Engineer: A leucine on a helix, in a site otherwise rich in aspartates, marks the surface in question. The target is a polymerase beta nucleotidyltransferase domain-containing protein from Pseudomonadota, and the design is a 63-residue helical minibinder.

Target sequence: MKKLHLSESEKKIVEHILQKHIPQRVVWAFGSRVHGNVKPYSDLDLAILGDTPLNLAEHADLADDFSESDLPFKVDLVDWNQIDDGFQQIIRENHLILQEKTKAKNDHNQPQ

Starting binder: SEELREAESAFERYMRYYRRKSARLIFHPELYGEEYAAARLRGLNNTLARAERELEEARRAAQ

Predicted structure:
């Protein structure tokens, strides 16, 4: 039932940028593009998961690449480690997985 | 000093993002829902506090 309101070409741009900067992170889409009531210019809300927050330079480089892209909307980058438990629960209850942790690549953060 | 320049640049870029998003959450909560907007704003403020601490640390390290 849930659908990510994002065109295929937009999704490929987003996936490419995420793989370029944070390939090791699980990324969830949430917000209006997941629960509907979306406009073409609505932000894409992304939660970036992991055990630690992104450092400021990583966050900035990722945000800049999105800003310089051909996407017709802004990308809102939410660091999972910087939001309270209540907001985490809201996102857990209504999200779509956009990027999963890869097992075939450099996987230094996996136990084992 | 290049580390300080990078930290200042990253902070300025986060501040532009913060101002835009916080204004939308504060002045247009109907676009998000009131509970969502409040929770999102708390997250933005937590990240701002971290960014301020990191910038201050970079400034101390440059002295």
């Amino acid at each position: 039932m849930k659908k990510l309101h994002l065109s295929e070409s937009e999704k490929k741009i987003v996936e490419h940028i995420l793989q370029k900067h944070i390939p090791q992170r699980v990324v969830w889409a949430f917000g209006s593009r997941v629960h509907g009531n979306v406009k073409p210019y609505s932000d894409l809300d992304l939660a970036i998961l992991g055990d630690t927050p992104l450092n400021l330079a990583e966050h900035a480089d990722l945000a800049d690449d999105f800003s310089e892209s051909d996407l017709p909307f802004k990308v809102d980058l939410v660091d999972w480690n910087q939001i309270d438990d209540g907001f985490q629960q809201i996102i857990r209850e209504n999200h779509l997985i956009l990027q999963e942790k890869t097992k075939a690549k450099n996987d230094h953060n996996q136990p084992q | 000093s290049e580390e300080l320049r990078e930290a200042e640049s990253a902070f300025e870029r986060y501040m532009r993002y913060y101002r835009r998003k916080s204004a939308r959450l504060i002045f247009h909560p109907e676009l998000y829902g009131e509970e969502y907007a409040a929770a999102r704003l708390r997250g933005l403020n937590n990240t701002l506090a971290r960014a301020e601490r990191e910038l201050e640390e970079a400034r101390r390290a440059a002295q």

Analyst: Every structure and binding effect here is predicted by computation, and none is measured in a laboratory.

Engineer: The first step is R50Q, on the binder's second helix. Does binding go down?

Analyst: The starting design has no reliable pose, so Arg50 has no contacts to describe. Predicted binding goes up instead, by a large margin, and this variant becomes the parent sequence, on which further mutations are made. Gln50 only grazes target Gln82, which doesn't explain so large a gain. Possibly arginine's length or charge fits badly here.

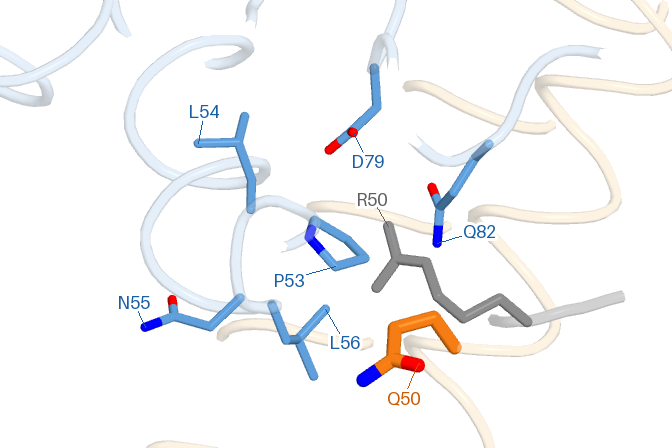
R50Q near target Pro53, Leu54 and Gln82, with the old side chain gray, the new one orange and target residues blue. Only one of the repeated predictions is pictured each time, with dashes for its possible hydrogen bonds; some don't hold up in repeat predictions, and the text doesn't count them.

Engineer: Would you keep or drop Y14N with G43Y?

Analyst: Binder Tyr14 rests against target Leu56 and His59, while Gly43 brushes target Gln82 and Ile83. Drop it; predicted binding suffers badly, and no reliable pose remains. Asparagine may give up aromatic packing, or tyrosine may crowd the space glycine leaves, but the effects can't be separated.

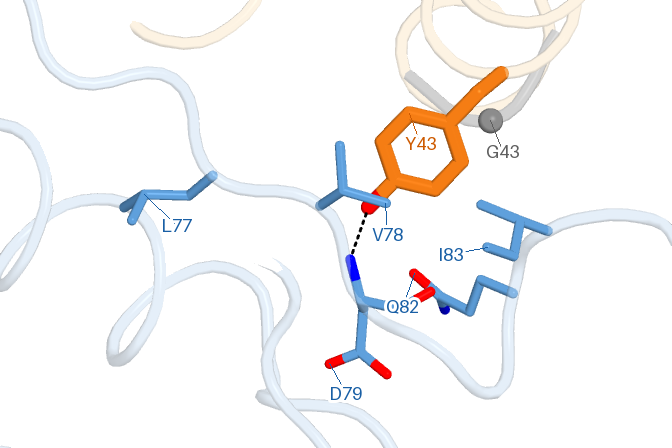
G43Y beside target Asp79, Gln82 and Ile83.

Engineer: Binder Arg16 forms a salt bridge with target Asp64. Does R16K outperform the parent sequence?

Analyst: No, they are predicted to perform about alike, so arginine stays. Lys16 keeps the charge but makes no lasting contact with the target, which suggests this salt bridge contributes little.

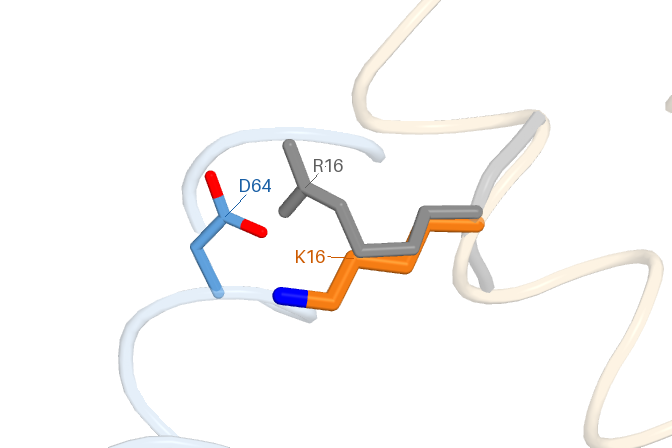
R16K with target Asp64.

Engineer: Ala10, on the binder's first helix, sits against target Leu56. Is A10T an improvement?

Analyst: No, it is a large predicted regression, with no dependable pose. Threonine is bulkier, branches close to the backbone and suits helices less well. The likely reading is that the helices meet too closely here for much more than a methyl group.

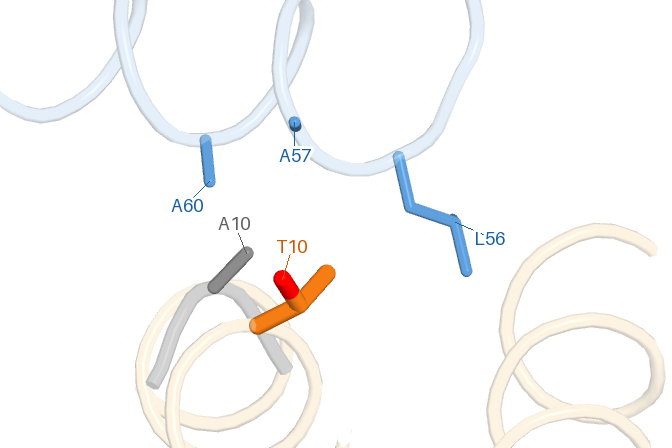
A10T facing target Leu56, Ala57 and Ala60.

Engineer: Tell me if A10L with E54R compromises binding.

Analyst: Binder Ala10 and Glu54 both touch target Leu56. Glu54 also hydrogen-bonds to that leucine's backbone and lies against target Asn55. Yes, predicted binding is severely compromised, and the binder can't be placed with confidence. Leucine may overfill a tight spot, and arginine can't accept a hydrogen bond as glutamate does. Either could be responsible.

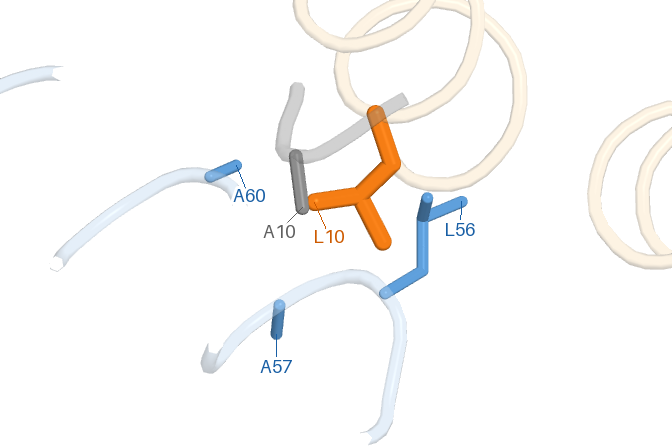
A10L with target Leu56, Ala57 and Ala60.

Engineer: Binder Arg13 lies against target Ala60 and Asp64 and forms salt bridges with Asp61 and Asp64. After R13D, does binding go down?

Analyst: Yes, it goes down sharply in the prediction, leaving no trustworthy pose. A short, negative side chain replaces a long, positive one beside the target's aspartates, probably turning attraction into repulsion.

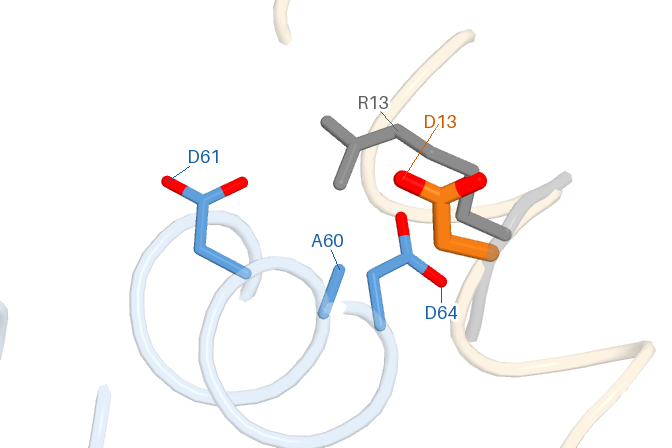
R13D laid onto an earlier design's pose, near target Ala60, Asp61 and Asp64.

Engineer: Would you keep or drop A10W with G43T?

Analyst: In the parent sequence, Ala10 meets target Leu56, and Gly43 skims target Gln82 and Ile83. Drop it; computed binding suffers greatly, and no clear pose emerges. Tryptophan plausibly can't fit where alanine does, though the threonine may share the blame.

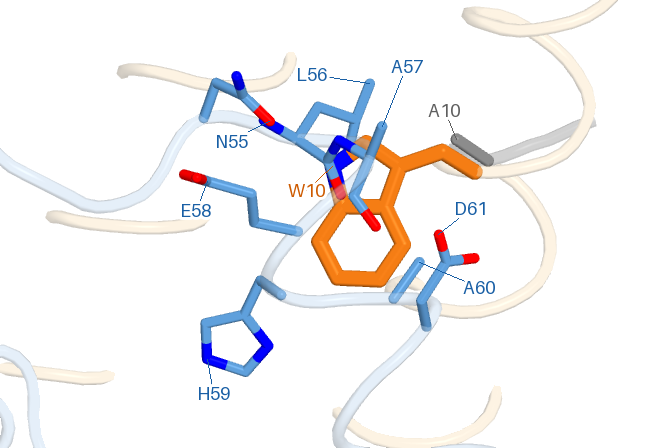
A10W laid onto an earlier design's pose, along target residues Asn55 to Asp61.

Engineer: Binder Phe11 also leans on target Leu56. Does F11L outperform the parent sequence?

Analyst: No, it is predicted to underperform. Leu11 still meets target Leu56, but binder Glu54 loses its packing and backbone hydrogen bond there. Binder Ala51 now presses on that leucine, and binder Tyr32 gains a hydrogen bond to target Asp43, apparently without making up the loss. The aromatic ring may help seat the binder so that Glu54 can reach its partner.

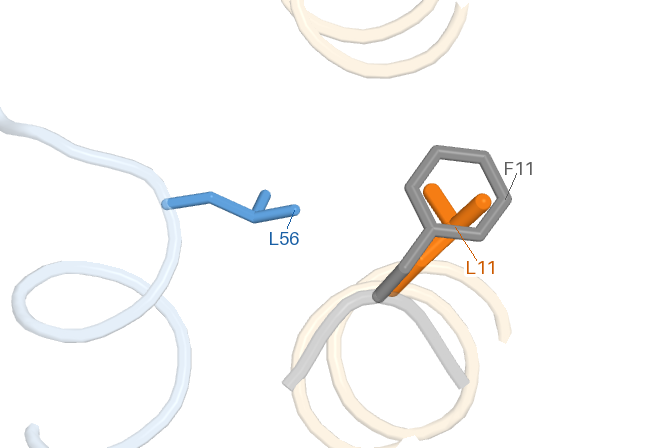
F11L against target Leu56.

Engineer: Does R13N with R20N represent an improvement?

Analyst: Binder Arg13 pairs with target Asp61 and Asp64, whereas Arg20 sits near a like charge, target Lys74. No, the prediction is a large regression, without a reliable pose. Any relief from repulsion at position 20 is probably outweighed by losing the Arg13 salt bridges, although neither mutation is isolated here.

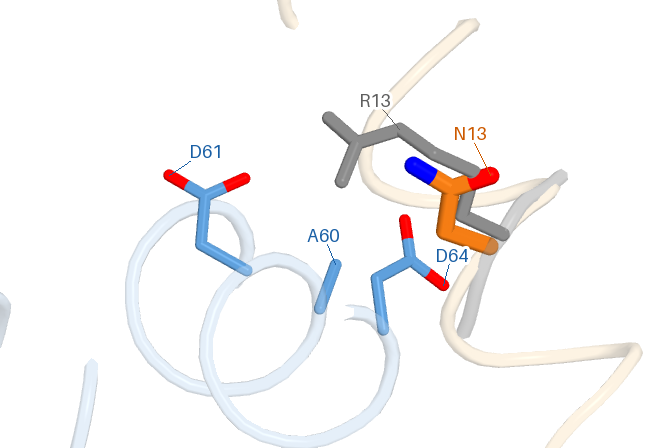
R13N laid onto an earlier design's pose, with target Ala60, Asp61 and Asp64.

Engineer: Binder Glu54 contacts target Asn55 and Leu56 and hydrogen-bonds to the Leu56 backbone. Tell me if E54L compromises binding.

Analyst: Yes, modelled binding is heavily compromised, and the pose becomes uncertain. Leucine can pack, but its side chain can't hydrogen-bond. Backbone NH groups near the start of a helix often need a partner, and glutamate likely supplies one for the target.

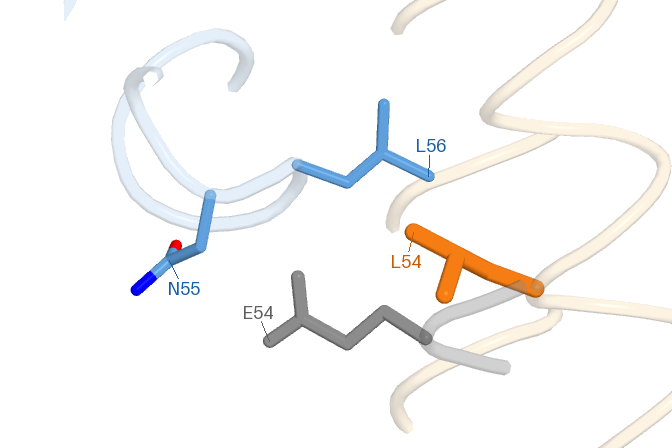
E54L beside target Asn55 and Leu56.

Engineer: Ala39, on the binder's second helix, touches target Phe87. After A39L, does binding go down?

Analyst: No, predicted binding goes up instead, and A39L joins the parent sequence. Leu39 rests on the same phenylalanine. With no new partner, the gain probably comes from the larger side chain burying more nonpolar surface.

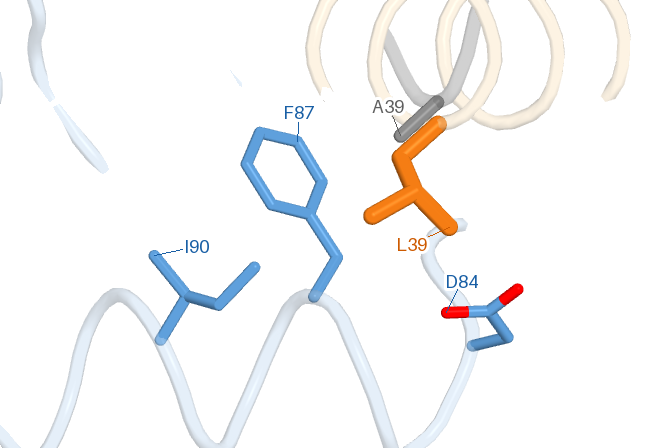
A39L near target Asp84, Phe87 and Ile90.

Engineer: Would you keep or drop K21R with N46R?

Analyst: Binder Lys21 forms salt bridges with target Asp43 and Asp76 and lies against the latter. Binder Asn46 touches target Gln82 and hydrogen-bonds to its backbone. Keep it; predicted binding improves, and both mutations enter the parent sequence. The arginines preserve those contacts, and Arg46 adds a salt bridge to target Asp84. That is a plausible source of the gain, but neither mutation can take the credit alone.

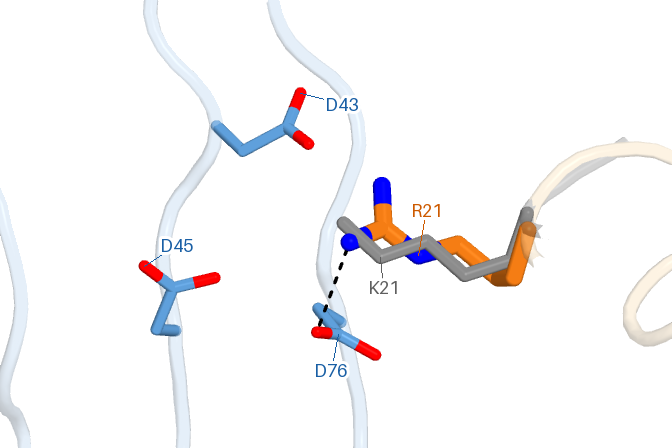
K21R among target Asp43, Asp45 and Asp76.

Engineer: F11Y adds a hydroxyl to the binder ring that rests on target Leu56. Does it outperform the parent sequence?

Analyst: No, their computed binding is about the same, and Phe11 stays. Tyr11 touches that leucine only lightly. Taken with F11L, this suggests that an aromatic ring suits the position, even when its direct contact loosens.

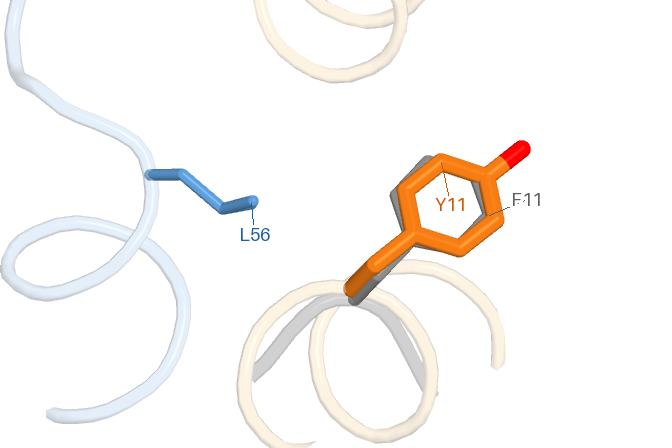
F11Y next to target Leu56.

Engineer: Binder Arg24 makes a salt bridge with target Asp43. Is R24P an improvement?

Analyst: No, predicted binding is neither clearly better nor worse, so the parent sequence stands. Pro24 has no persistent target contact. The bridge may be dispensable because binder Arg21 also pairs with that aspartate. Proline usually disrupts helices, but is perhaps tolerated this far along the first one.

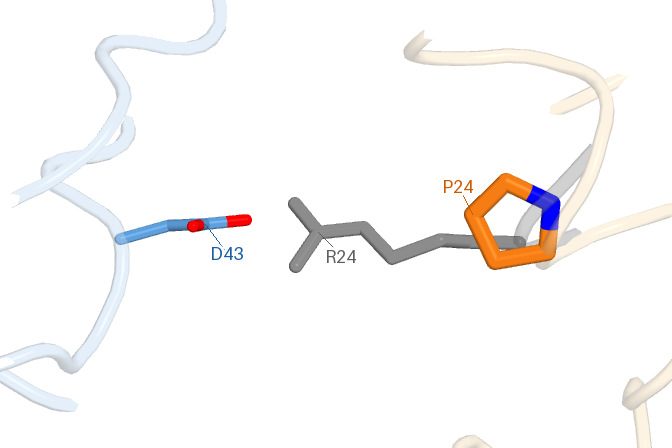
R24P with target Asp43.

Engineer: Tell me if A10R with Y17F compromises binding.

Analyst: Binder Ala10 abuts target Leu56. Binder Tyr17 lies on target His59 and Ala63 and hydrogen-bonds to Asp76 and the Leu77 backbone. Yes, predicted binding is badly compromised, with no credible pose. Phenylalanine lacks the hydroxyl for those bonds, but every larger residue tried at position 10 also accompanies a steep loss, so the hydroxyl's own worth is unresolved.

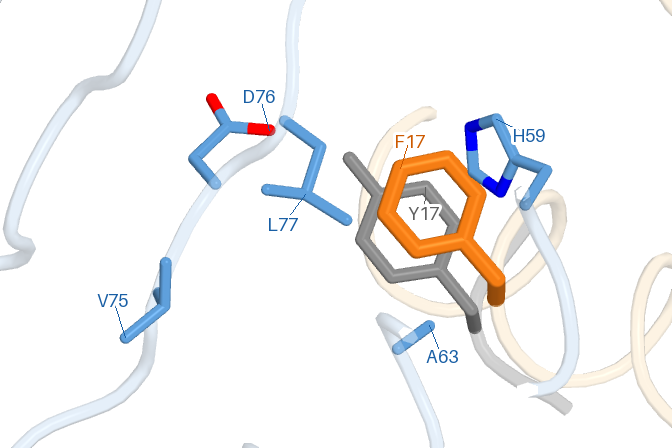
Y17F near target His59, Ala63, Asp76 and Leu77.

Engineer: Binder Ala51 only just reaches target Leu56. After A51M, does binding go down?

Analyst: No, it is predicted to go up, and A51M is carried into the parent sequence. Met51 packs against target Asn55, Leu56 and His59. Its neighbour Gln50 now meets target Pro53 and hydrogen-bonds to target Gln82 and the Leu54 backbone. Long, flexible methionine seems to fill spare room and settle this part of the helix.

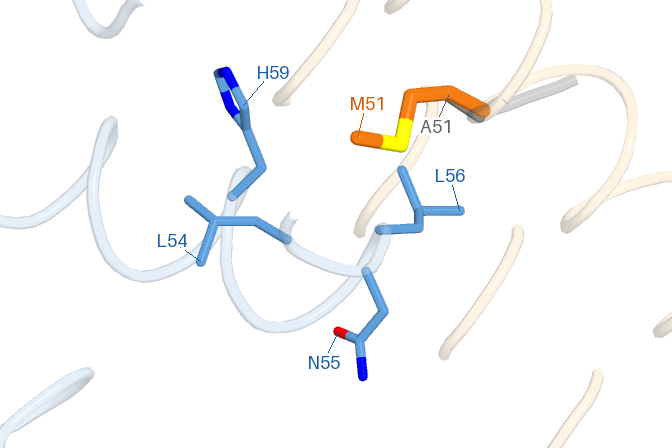
A51M with target Leu54, Asn55, Leu56 and His59.

Engineer: R13I replaces the binder arginine that touches target Ala60 and pairs with Asp61 and Asp64. Keep it or drop it?

Analyst: Drop it; predicted binding suffers severely, and no reliable pose remains. Isoleucine brings no negative charge, so repulsion alone can't explain the losses at this position. Aspartate, asparagine and isoleucine all lack arginine's reach and positive charge, the likelier common cause.

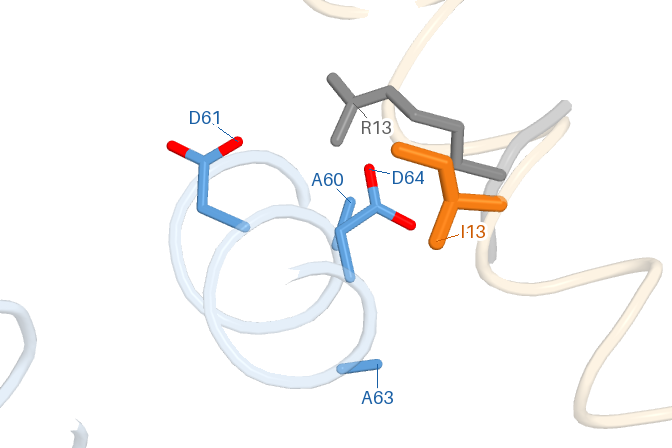
R13I laid onto an earlier design's pose, beside target Ala60, Asp61, Ala63 and Asp64.

Engineer: Which design ranks best overall?

Analyst: The one carrying K21R, A39L, N46R, R50Q and A51M. It is predicted to bind far better than the start, with a confidently modelled interface.

Final binder: SEELREAESAFERYMRYYRRRSARLIFHPELYGEEYAALRLRGLNRTLAQMERELEEARRAAQ

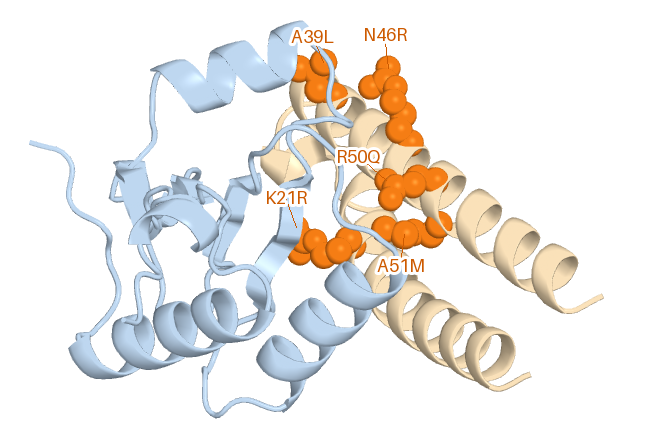
The whole final complex, with the target pale blue, the binder pale orange and side chains that differ from the start as orange spheres.

Engineer: What does this target want from a binder?

Analyst: The predictions favor close packing around target Leu56. On the binder, that means a small Ala10, an aromatic ring at 11, Tyr14 alongside, a long nonpolar Met51, and Glu54 to hydrogen-bond with the target backbone. Nearby, glutamine is strongly favored over arginine at 50.

They also favor positive side chains facing the target's aspartates, most clearly binder Arg13 at Asp61 and Asp64. Binder Arg21 and Arg46 are favored as a pair, while the bridges from Arg16 and Arg24 look optional.

Leucine is preferred to alanine at binder position 39, though in the final model it rests on target Asp84. Target Phe87 is covered there by binder Tyr36 and Arg40, which no step tests.

The predictions argue against enlarging Ala10, replacing Phe11 with leucine, or trading Arg13's charge or Glu54's hydrogen bond for nonpolar bulk. Keeping Tyr14, Tyr17 and Gly43 is also prudent, although that evidence comes only from paired mutations.